User: The target is an ATP synthase F1 complex delta/epsilon subunit N-terminal domain-containing protein from Actinomycetaceae.

Target sequence: MALQVSIVSRQAELFRGEATHVAIPTVTGSLGILPGRQPLLAAMQAGTVDLTLVGGGTRSIDVDEGFASVDEDEVTIVVDRQIGDQSE

Starting nanobody, numbered sequentially along the chain: EVQLVESGGGLVQPGGSLRLSCAASGRTEDLKFMGWFRQAPGQEREFVALIMLSSGVTDYSDSAKGRFTISRDNAKNTVYLQMNSLKPEDTGVYFCAAFRIVRARYTYWGQGTQVTVSS

Here is the predicted structure of the unmutated complex.
Amino acid sequence: MALQVSIVSRQAELFRGEATHVAIPTVTGSLGILPGRQPLLAAMQAGTVDLTLVGGGTRSIDVDEGFASVDEDEVTIVVDRQIGDQSE
Amino acid sequence: EVQLVESGGGLVQPGGSLRLSCAASGRTEDLKFMGWFRQAPGQEREFVALIMLSSGVTDYSDSAKGRFTISRDNAKNTVYLQMNSLKPEDTGVYFCAAFRIVRARYTYWGQGTQVTVSS
């Protein structure tokens, strides 16, 4: 079983791939996501998204504040890290 | 581009209720979440509630749990915040937000609606 993960910022895709585990930095601490999890929507604080990749290995992505959703093994993480000249 | 229009704010006594609405227009098909944030004078904008538009799954701040309910009407591209048991500390400008997964821009804000809870 694998999670389909997308991590995006205001202007760019930071990650797209498959993982066996994703840890996200919620306001109450790190929250682990495994395949088969019921739908989840969470507010994230600044911190590190840690991925355990399909095929082995790990990936860590530093993020500012954001939100995460999990539905049907699809993990979507939206963060407010600015890249390029886009403004809010 | 997406435009958000809030309505439903006002003056209410402690213990009262208000229902906020946020209508989204424009290119709304890529929106993933919608929700509410609020800002009291002299404070940073704080999270209140979010809803995932595809599944209806919600998340609430600790201050909103048990008193506020976010809901959606996808046919109208509108989300609602039902606020019950209002307290003076709920006073502030309530902003609607919408989030999409696209390269150019993924966060949209409304202009805000004032909620005042005072006797």

Expert: All structures here are models, and the effects on binding are predicted from their interfaces rather than measured.

User: What does A104I, in the nanobody's CDR3, do?

Expert: It is computed to be strongly favorable, and this becomes the best design so far. The starting nanobody has no reliable placement on the target, whereas I104 settles against target loop residues R10 and A12. The larger hydrophobic side chain probably provides an anchor that alanine cannot.

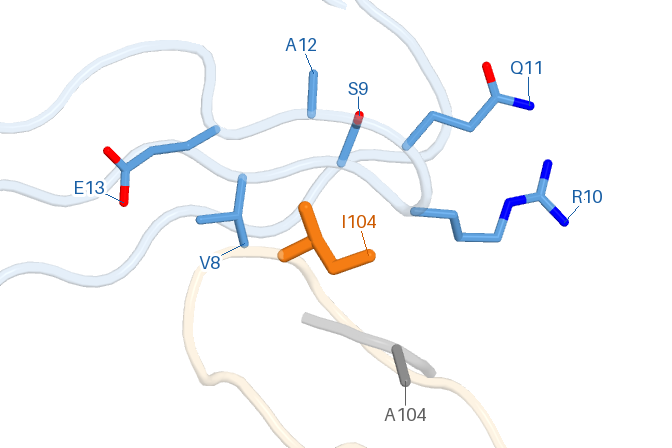
A104I near target R10 and A12, with the old binder laid onto the new pose; the old side chain is gray, the new one orange and target residues blue. Throughout, dashed lines are the polar contacts of just the one model drawn; the discussion ignores those that don't recur across predictions.

User: What about adding F33V/D59M, in CDR1 and CDR2?

Expert: The pair is computed to be neutral and is not kept. Position 33 trades target L41 and S69 for F67. M59 still touches target L41 and A42, but a nonpolar contact with A43 replaces aspartate's hydrogen bond to that residue's backbone. With other contacts also shifting, gains and losses may cancel.

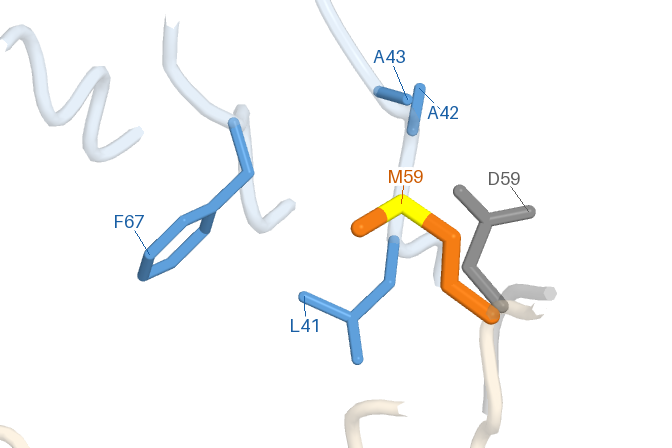
D59M beside target L41, A42 and A43.

User: And I101L, in CDR3?

Expert: This replacement is computed to be very unfavorable. I101 rests on target strand residues V8, T76 and V78, and with leucine the nanobody no longer docks convincingly. The two side chains are the same size, so shape likely matters: isoleucine branches next to the backbone, leucine one carbon farther out.

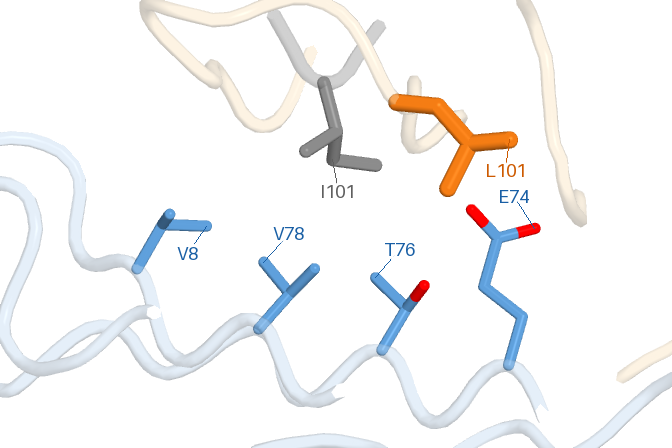
I101L with target V8, T76 and V78.

User: How does F33H fare?

Expert: It is computed to be unfavorable. Histidine gains a hydrogen bond to target S69 but gives up phenylalanine's contact with L41, and the binder's F47, D59 and R105 each lose a contact too. The polar ring seems a poorer match for this largely hydrophobic patch.

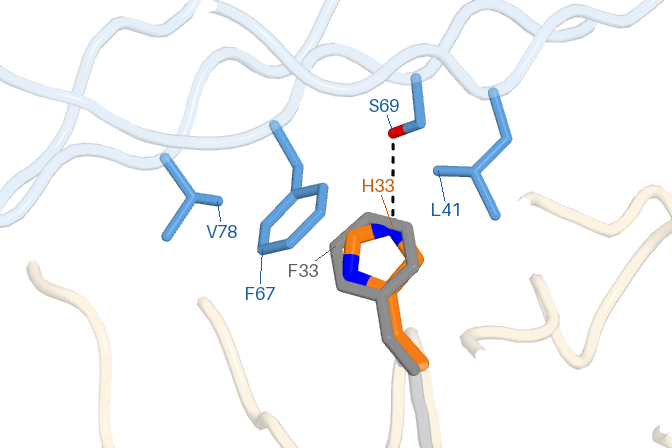
F33H near target L41, F67 and S69.

User: What happens with R105G, in CDR3?

Expert: The computed effect is unfavorable. Glycine preserves the backbone-to-backbone hydrogen bond with target S9, but loses arginine's contacts with S9, R10 and V78 and its salt bridge to D80. Removing a positive charge near target R10 apparently does not compensate, and glycine may also loosen the loop.

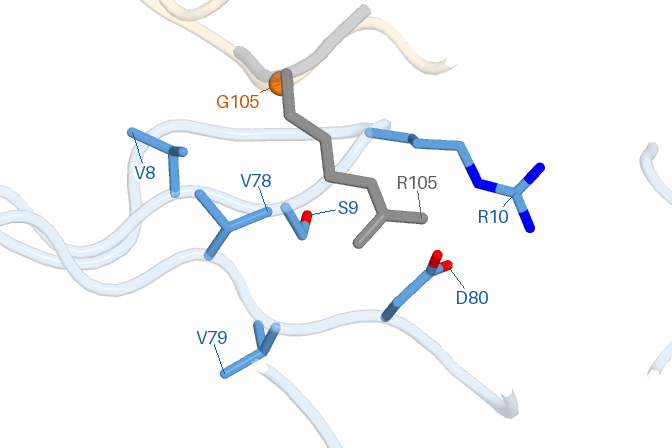
R105G among target S9, R10, V78 and D80.

User: Next, F99V/I104L, both in CDR3?

Expert: Together they are computed to be highly unfavorable, leaving no dependable binding mode. F99 has no consistent target contact at this stage, though it might support the loop, while I104 lies on target R10 and A12. Either replacement could be responsible.

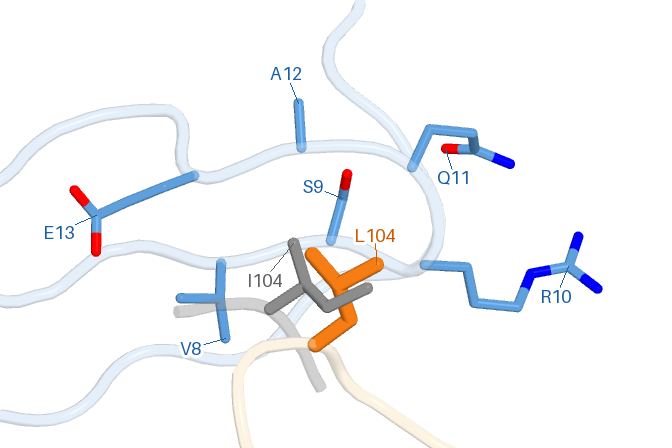
I104L beside target R10 and A12.

User: What does F33P/L50S do?

Expert: This design is computed to be very unfavorable, and its position on the target becomes uncertain. F33 covers target L41 and S69, and L50, in CDR2, covers L41 and F67. Shrinking both plausibly strips hydrophobic cover from that patch, and proline may also distort the backbone.

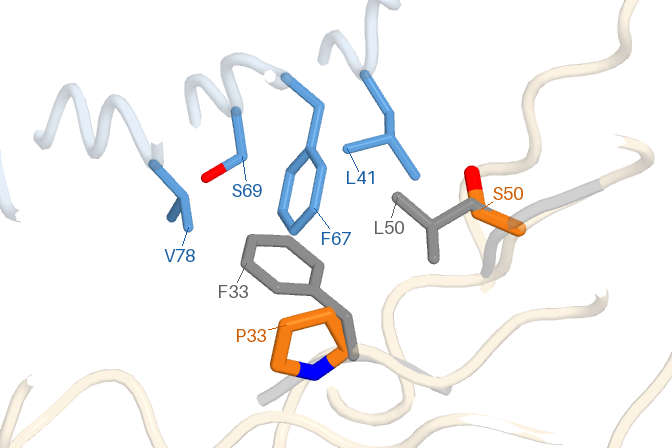
F33P/L50S, laid onto the earlier design's pose, near target L41, F67 and S69.

User: How about V57I/R103M?

Expert: The pair is computed to be strongly unfavorable, with no well-defined complex. V57, in CDR2, fits against target P39, L40 and L41, while R103, in CDR3, forms a salt bridge with target E13. Crowding by isoleucine or loss of the charge could contribute, but this design cannot separate them.

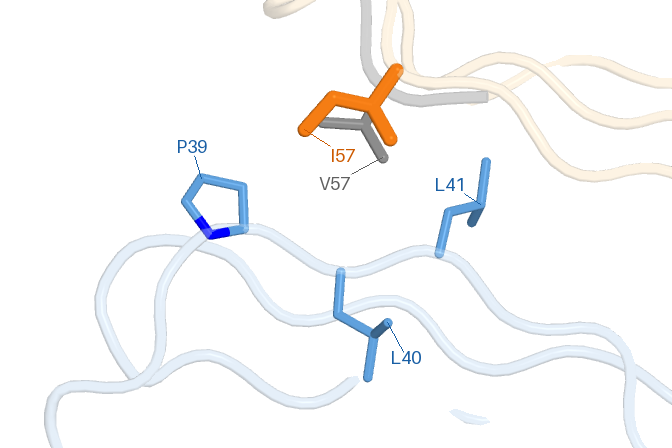
V57I next to target P39, L40 and L41.

User: And V102L/I104Q?

Expert: It is computed to be very unfavorable, again without a trustworthy placement. V102, in CDR3, only grazes target R16, whereas I104 sits on R10 and A12. Putting polar glutamine at that apparent anchor is the likelier cause, though V102L is not cleared.

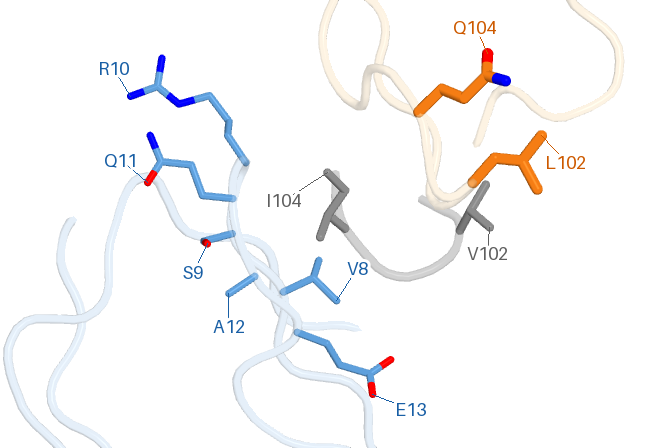
V102L/I104Q, laid onto the earlier design's pose, near target R10, A12 and E13.

User: What comes of I51D/I104V?

Expert: The computed effect is neutral, so A104I alone remains the best design so far. Position 51, in CDR2, hardly reaches target L41 with either side chain. V104 retains the contacts with target R10 and A12, suggesting that a hydrophobic residue branched next to the backbone suits this spot.

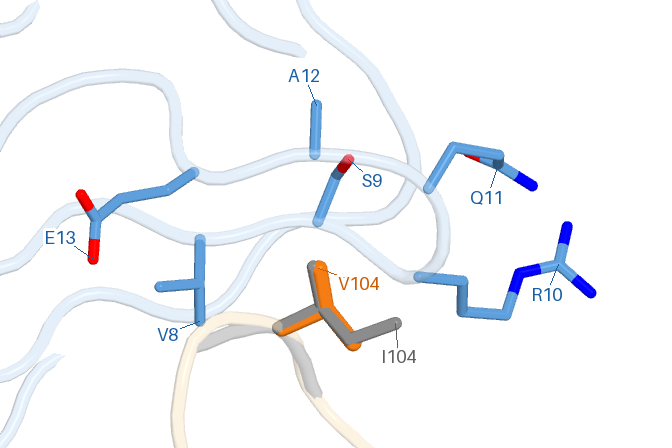
I104V beside target R10 and A12.

User: What does M52I, in CDR2, do?

Expert: It is computed to be unfavorable. Isoleucine keeps methionine's contact with target S69 and adds L41. Elsewhere, the binder's F33 gains target V78 and its R105 stops resting against S9. These contacts do not clearly explain the decline.

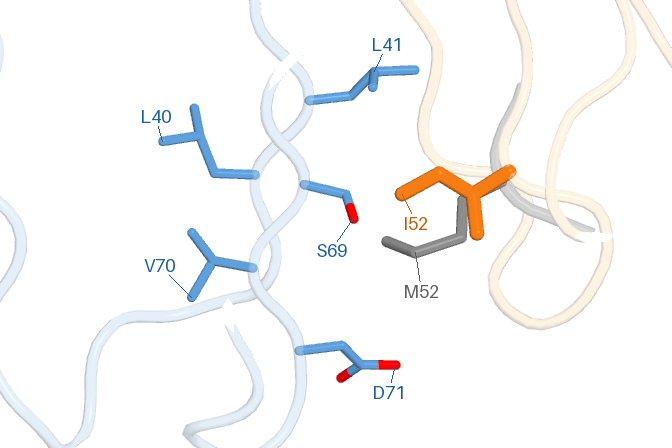
M52I near target L41, S69 and D71.

User: And R103G/R105Q?

Expert: Removing both arginines is computed to be neutral, and the pair is not carried forward. The salt bridges to target E13 and D80 disappear, and Q105 leaves S9, R10 and V78 to hydrogen-bond with Q11. The nanobody shifts, and its K32 forms a salt bridge with target E74. Neither arginine appears indispensable, perhaps because the new arrangement compensates.

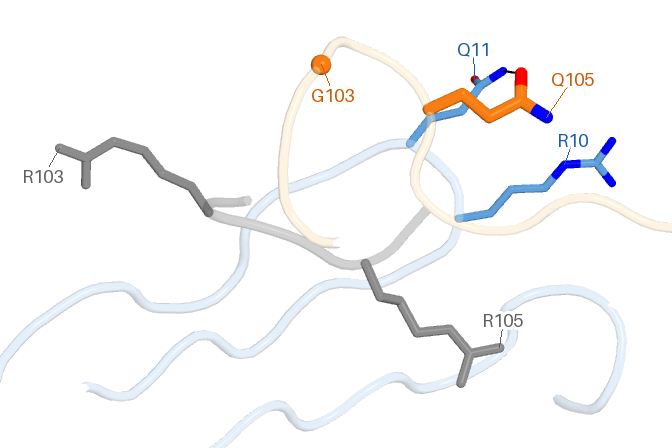
R103G/R105Q with target R10 and Q11, the old binder laid onto the new pose.

User: How does F33Y/I101V fare?

Expert: It is computed to be favorable and joins A104I in the best design so far. Y33 keeps the contacts with target L41 and S69, reaches V78 and hydrogen-bonds to S69. V101 stays on target V8 and T76 but lets go of V78, and the binder's V102 gains a backbone hydrogen bond to target R16. Tyrosine plausibly combines hydrophobic cover with a polar partner, while valine preserves isoleucine's branching. Neither can be credited alone.

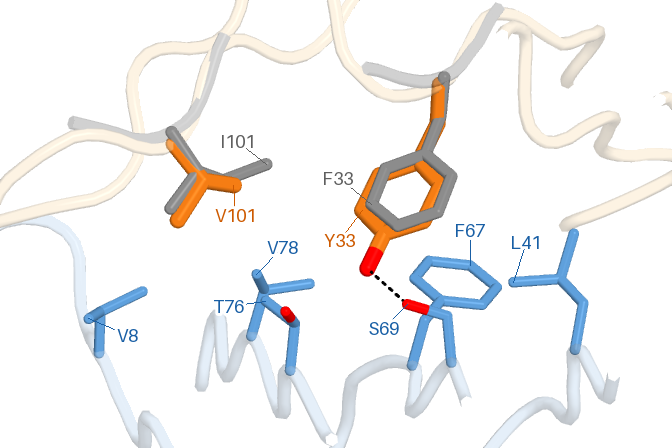
F33Y/I101V with target V8, L41, S69, T76 and V78.

User: What about M52R/R105V on top of that?

Expert: These replacements are computed to be favorable, and both enter the best design so far. M52 merely touches target S69 and D71, whereas R52 hydrogen-bonds to S69 and the V70 backbone while staying against the acidic D71. V105 gives up the salt bridge to target D80 but retains the S9 backbone hydrogen bond and contacts with S9, R10 and V78. The binder's V101 loses its contacts with V8 and T76. The gain could come from arginine's hydrogen bonds, valine's compact fit or both.

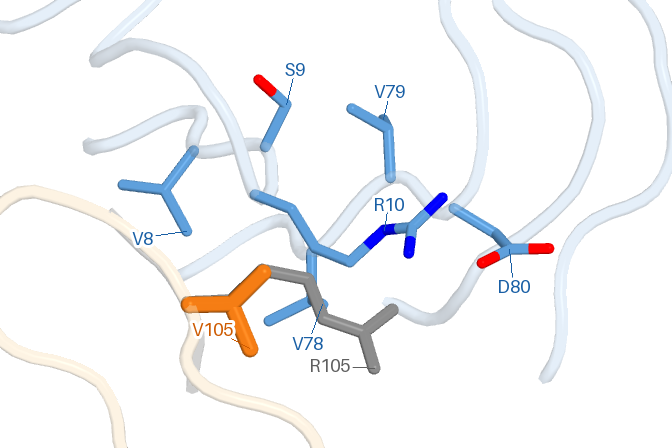
R105V among target S9, R10, V78 and D80.

User: What does Y33H do in this design?

Expert: The replacement is computed to be unfavorable. Histidine keeps the hydrogen bond to target S69 and the contact with F67, but loses L41, as it does when replacing phenylalanine. This suggests that the hydrogen bond alone is not enough and that the larger ring's cover of L41 helps.

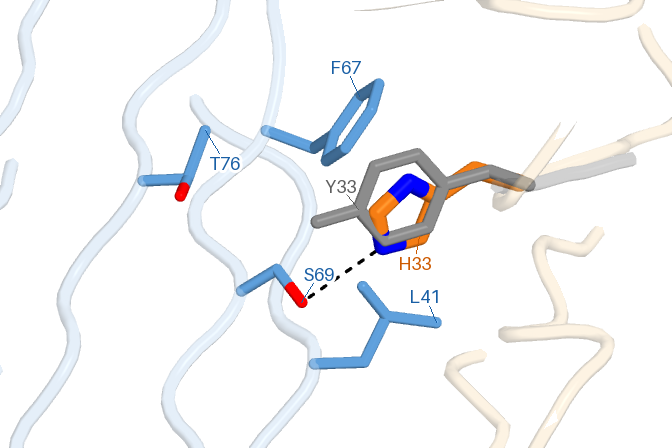
Y33H near target L41, F67 and S69.

User: And T107E, in CDR3?

Expert: It is computed to be neutral and is not retained. Threonine only brushes target R10. Glutamate makes fuller contact with it but also approaches the negatively charged D80, so attraction and repulsion may offset each other.

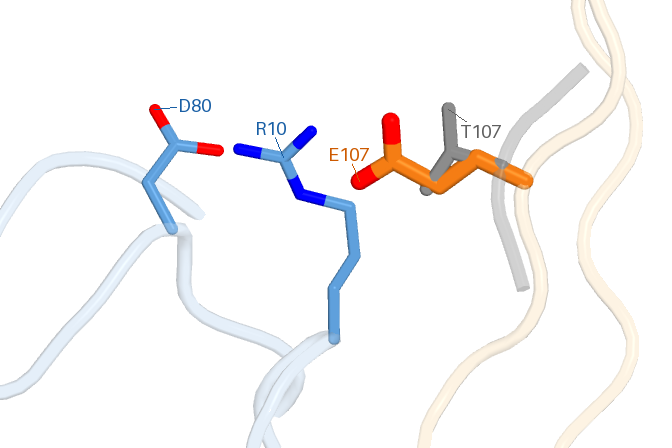
T107E with target R10 and D80.

User: What happens with D59F/F99K?

Expert: This design is computed to be highly unfavorable, and no clear docking remains. D59 lies against target L41 and A42 and hydrogen-bonds to the A43 backbone, while F99 now touches target F67. A bulky ring that cannot make that hydrogen bond and a charge beside a hydrophobic patch are both plausible causes.

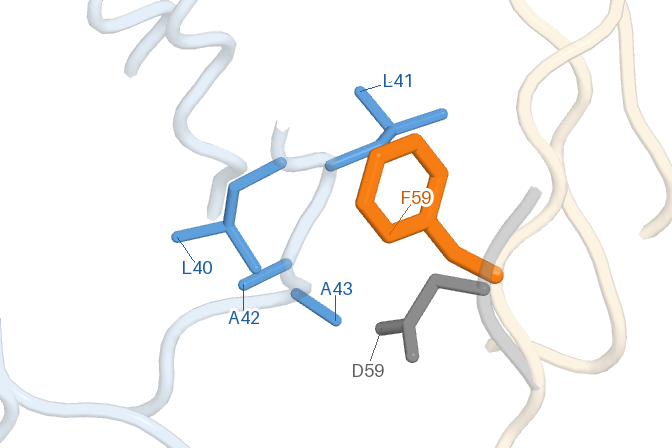
D59F, laid onto the earlier design's pose, near target L41, A42 and A43.

User: How about L50W?

Expert: It is computed to be very unfavorable, with the nanobody losing its defined placement. Leucine nestles against target L41 and F67. Tryptophan is also hydrophobic, but probably too large for that space.

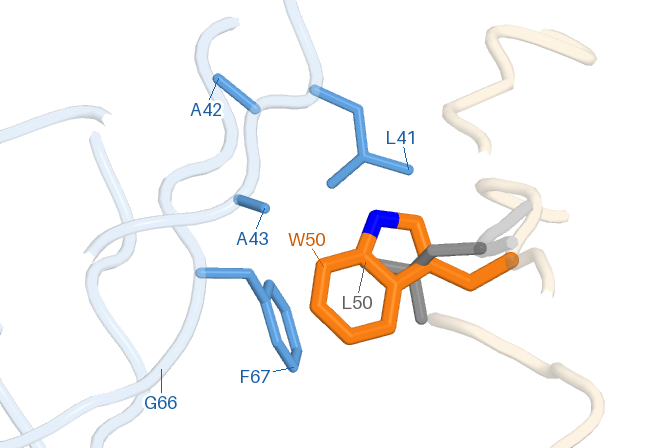
L50W near target L41 and F67.

User: And L50M/T58G?

Expert: The pair is computed to be unfavorable. M50 still meets target L41 and F67, and position 58, in CDR2, has only a glancing contact with L41 before and after. The neighboring V57 trades target L41 for P39. Added flexibility from either replacement might be the cost, but the contacts do not settle it.

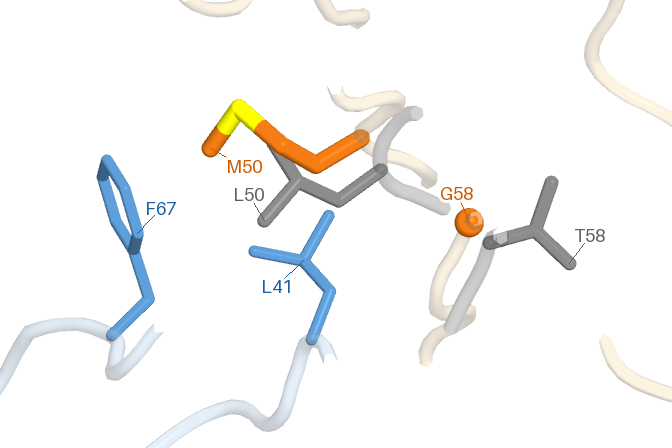
L50M/T58G with target L41 and F67.

User: Which design is best overall, and what does this target want from a binder?

Expert: The best carries F33Y/M52R/I101V/I104 in place of the starting residues at those positions, together with R105V; the isoleucine comes from A104I. Its predicted binding is far better than the starting nanobody's, with a confidently modelled interface.

Final sequence: EVQLVESGGGLVQPGGSLRLSCAASGRTEDLKYMGWFRQAPGQEREFVALIRLSSGVTDYSDSAKGRFTISRDNAKNTVYLQMNSLKPEDTGVYFCAAFRVVRIVYTYWGQGTQVTVSS

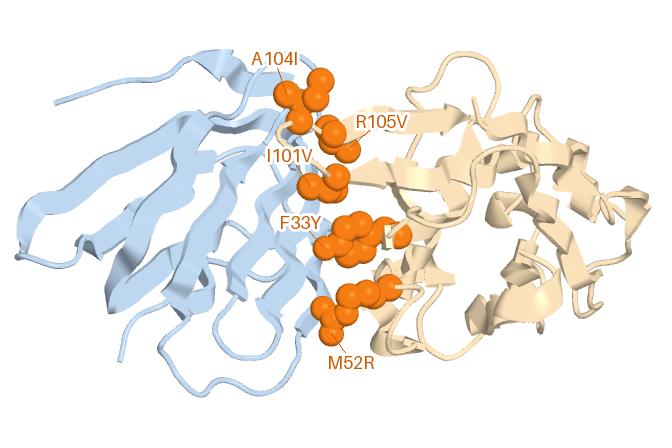
The whole final complex, with the target pale blue, the binder pale orange and side chains that differ from the start as orange spheres.

The predictions favor well-fitted hydrophobic cover of target L41 and F67, supplied by the binder's Y33, L50, V57 and F99. Polar groups border that patch: Y33 and R52 hydrogen-bond to target S69, R52 to the V70 backbone, and D59 to the backbone of A43, which the framework's F47 also touches.

At the target loop from S9 to A12, they favor isoleucine or valine at binder position 104. Position 105 suits a side chain such as valine that reaches target R10 and V78 while its backbone pairs with S9. Isoleucine or valine also suits position 101, although it has no steady target contact in the final model. The salt bridges to target E13 and D80 appear optional.

The predictions argue against alanine at binder position 104, histidine at 33, tryptophan at 50, isoleucine at 52, leucine at 101 and glycine at 105. Leucine or glutamine at 104, serine at 50 and lysine at 99 are suspect too, though each appears only alongside another replacement.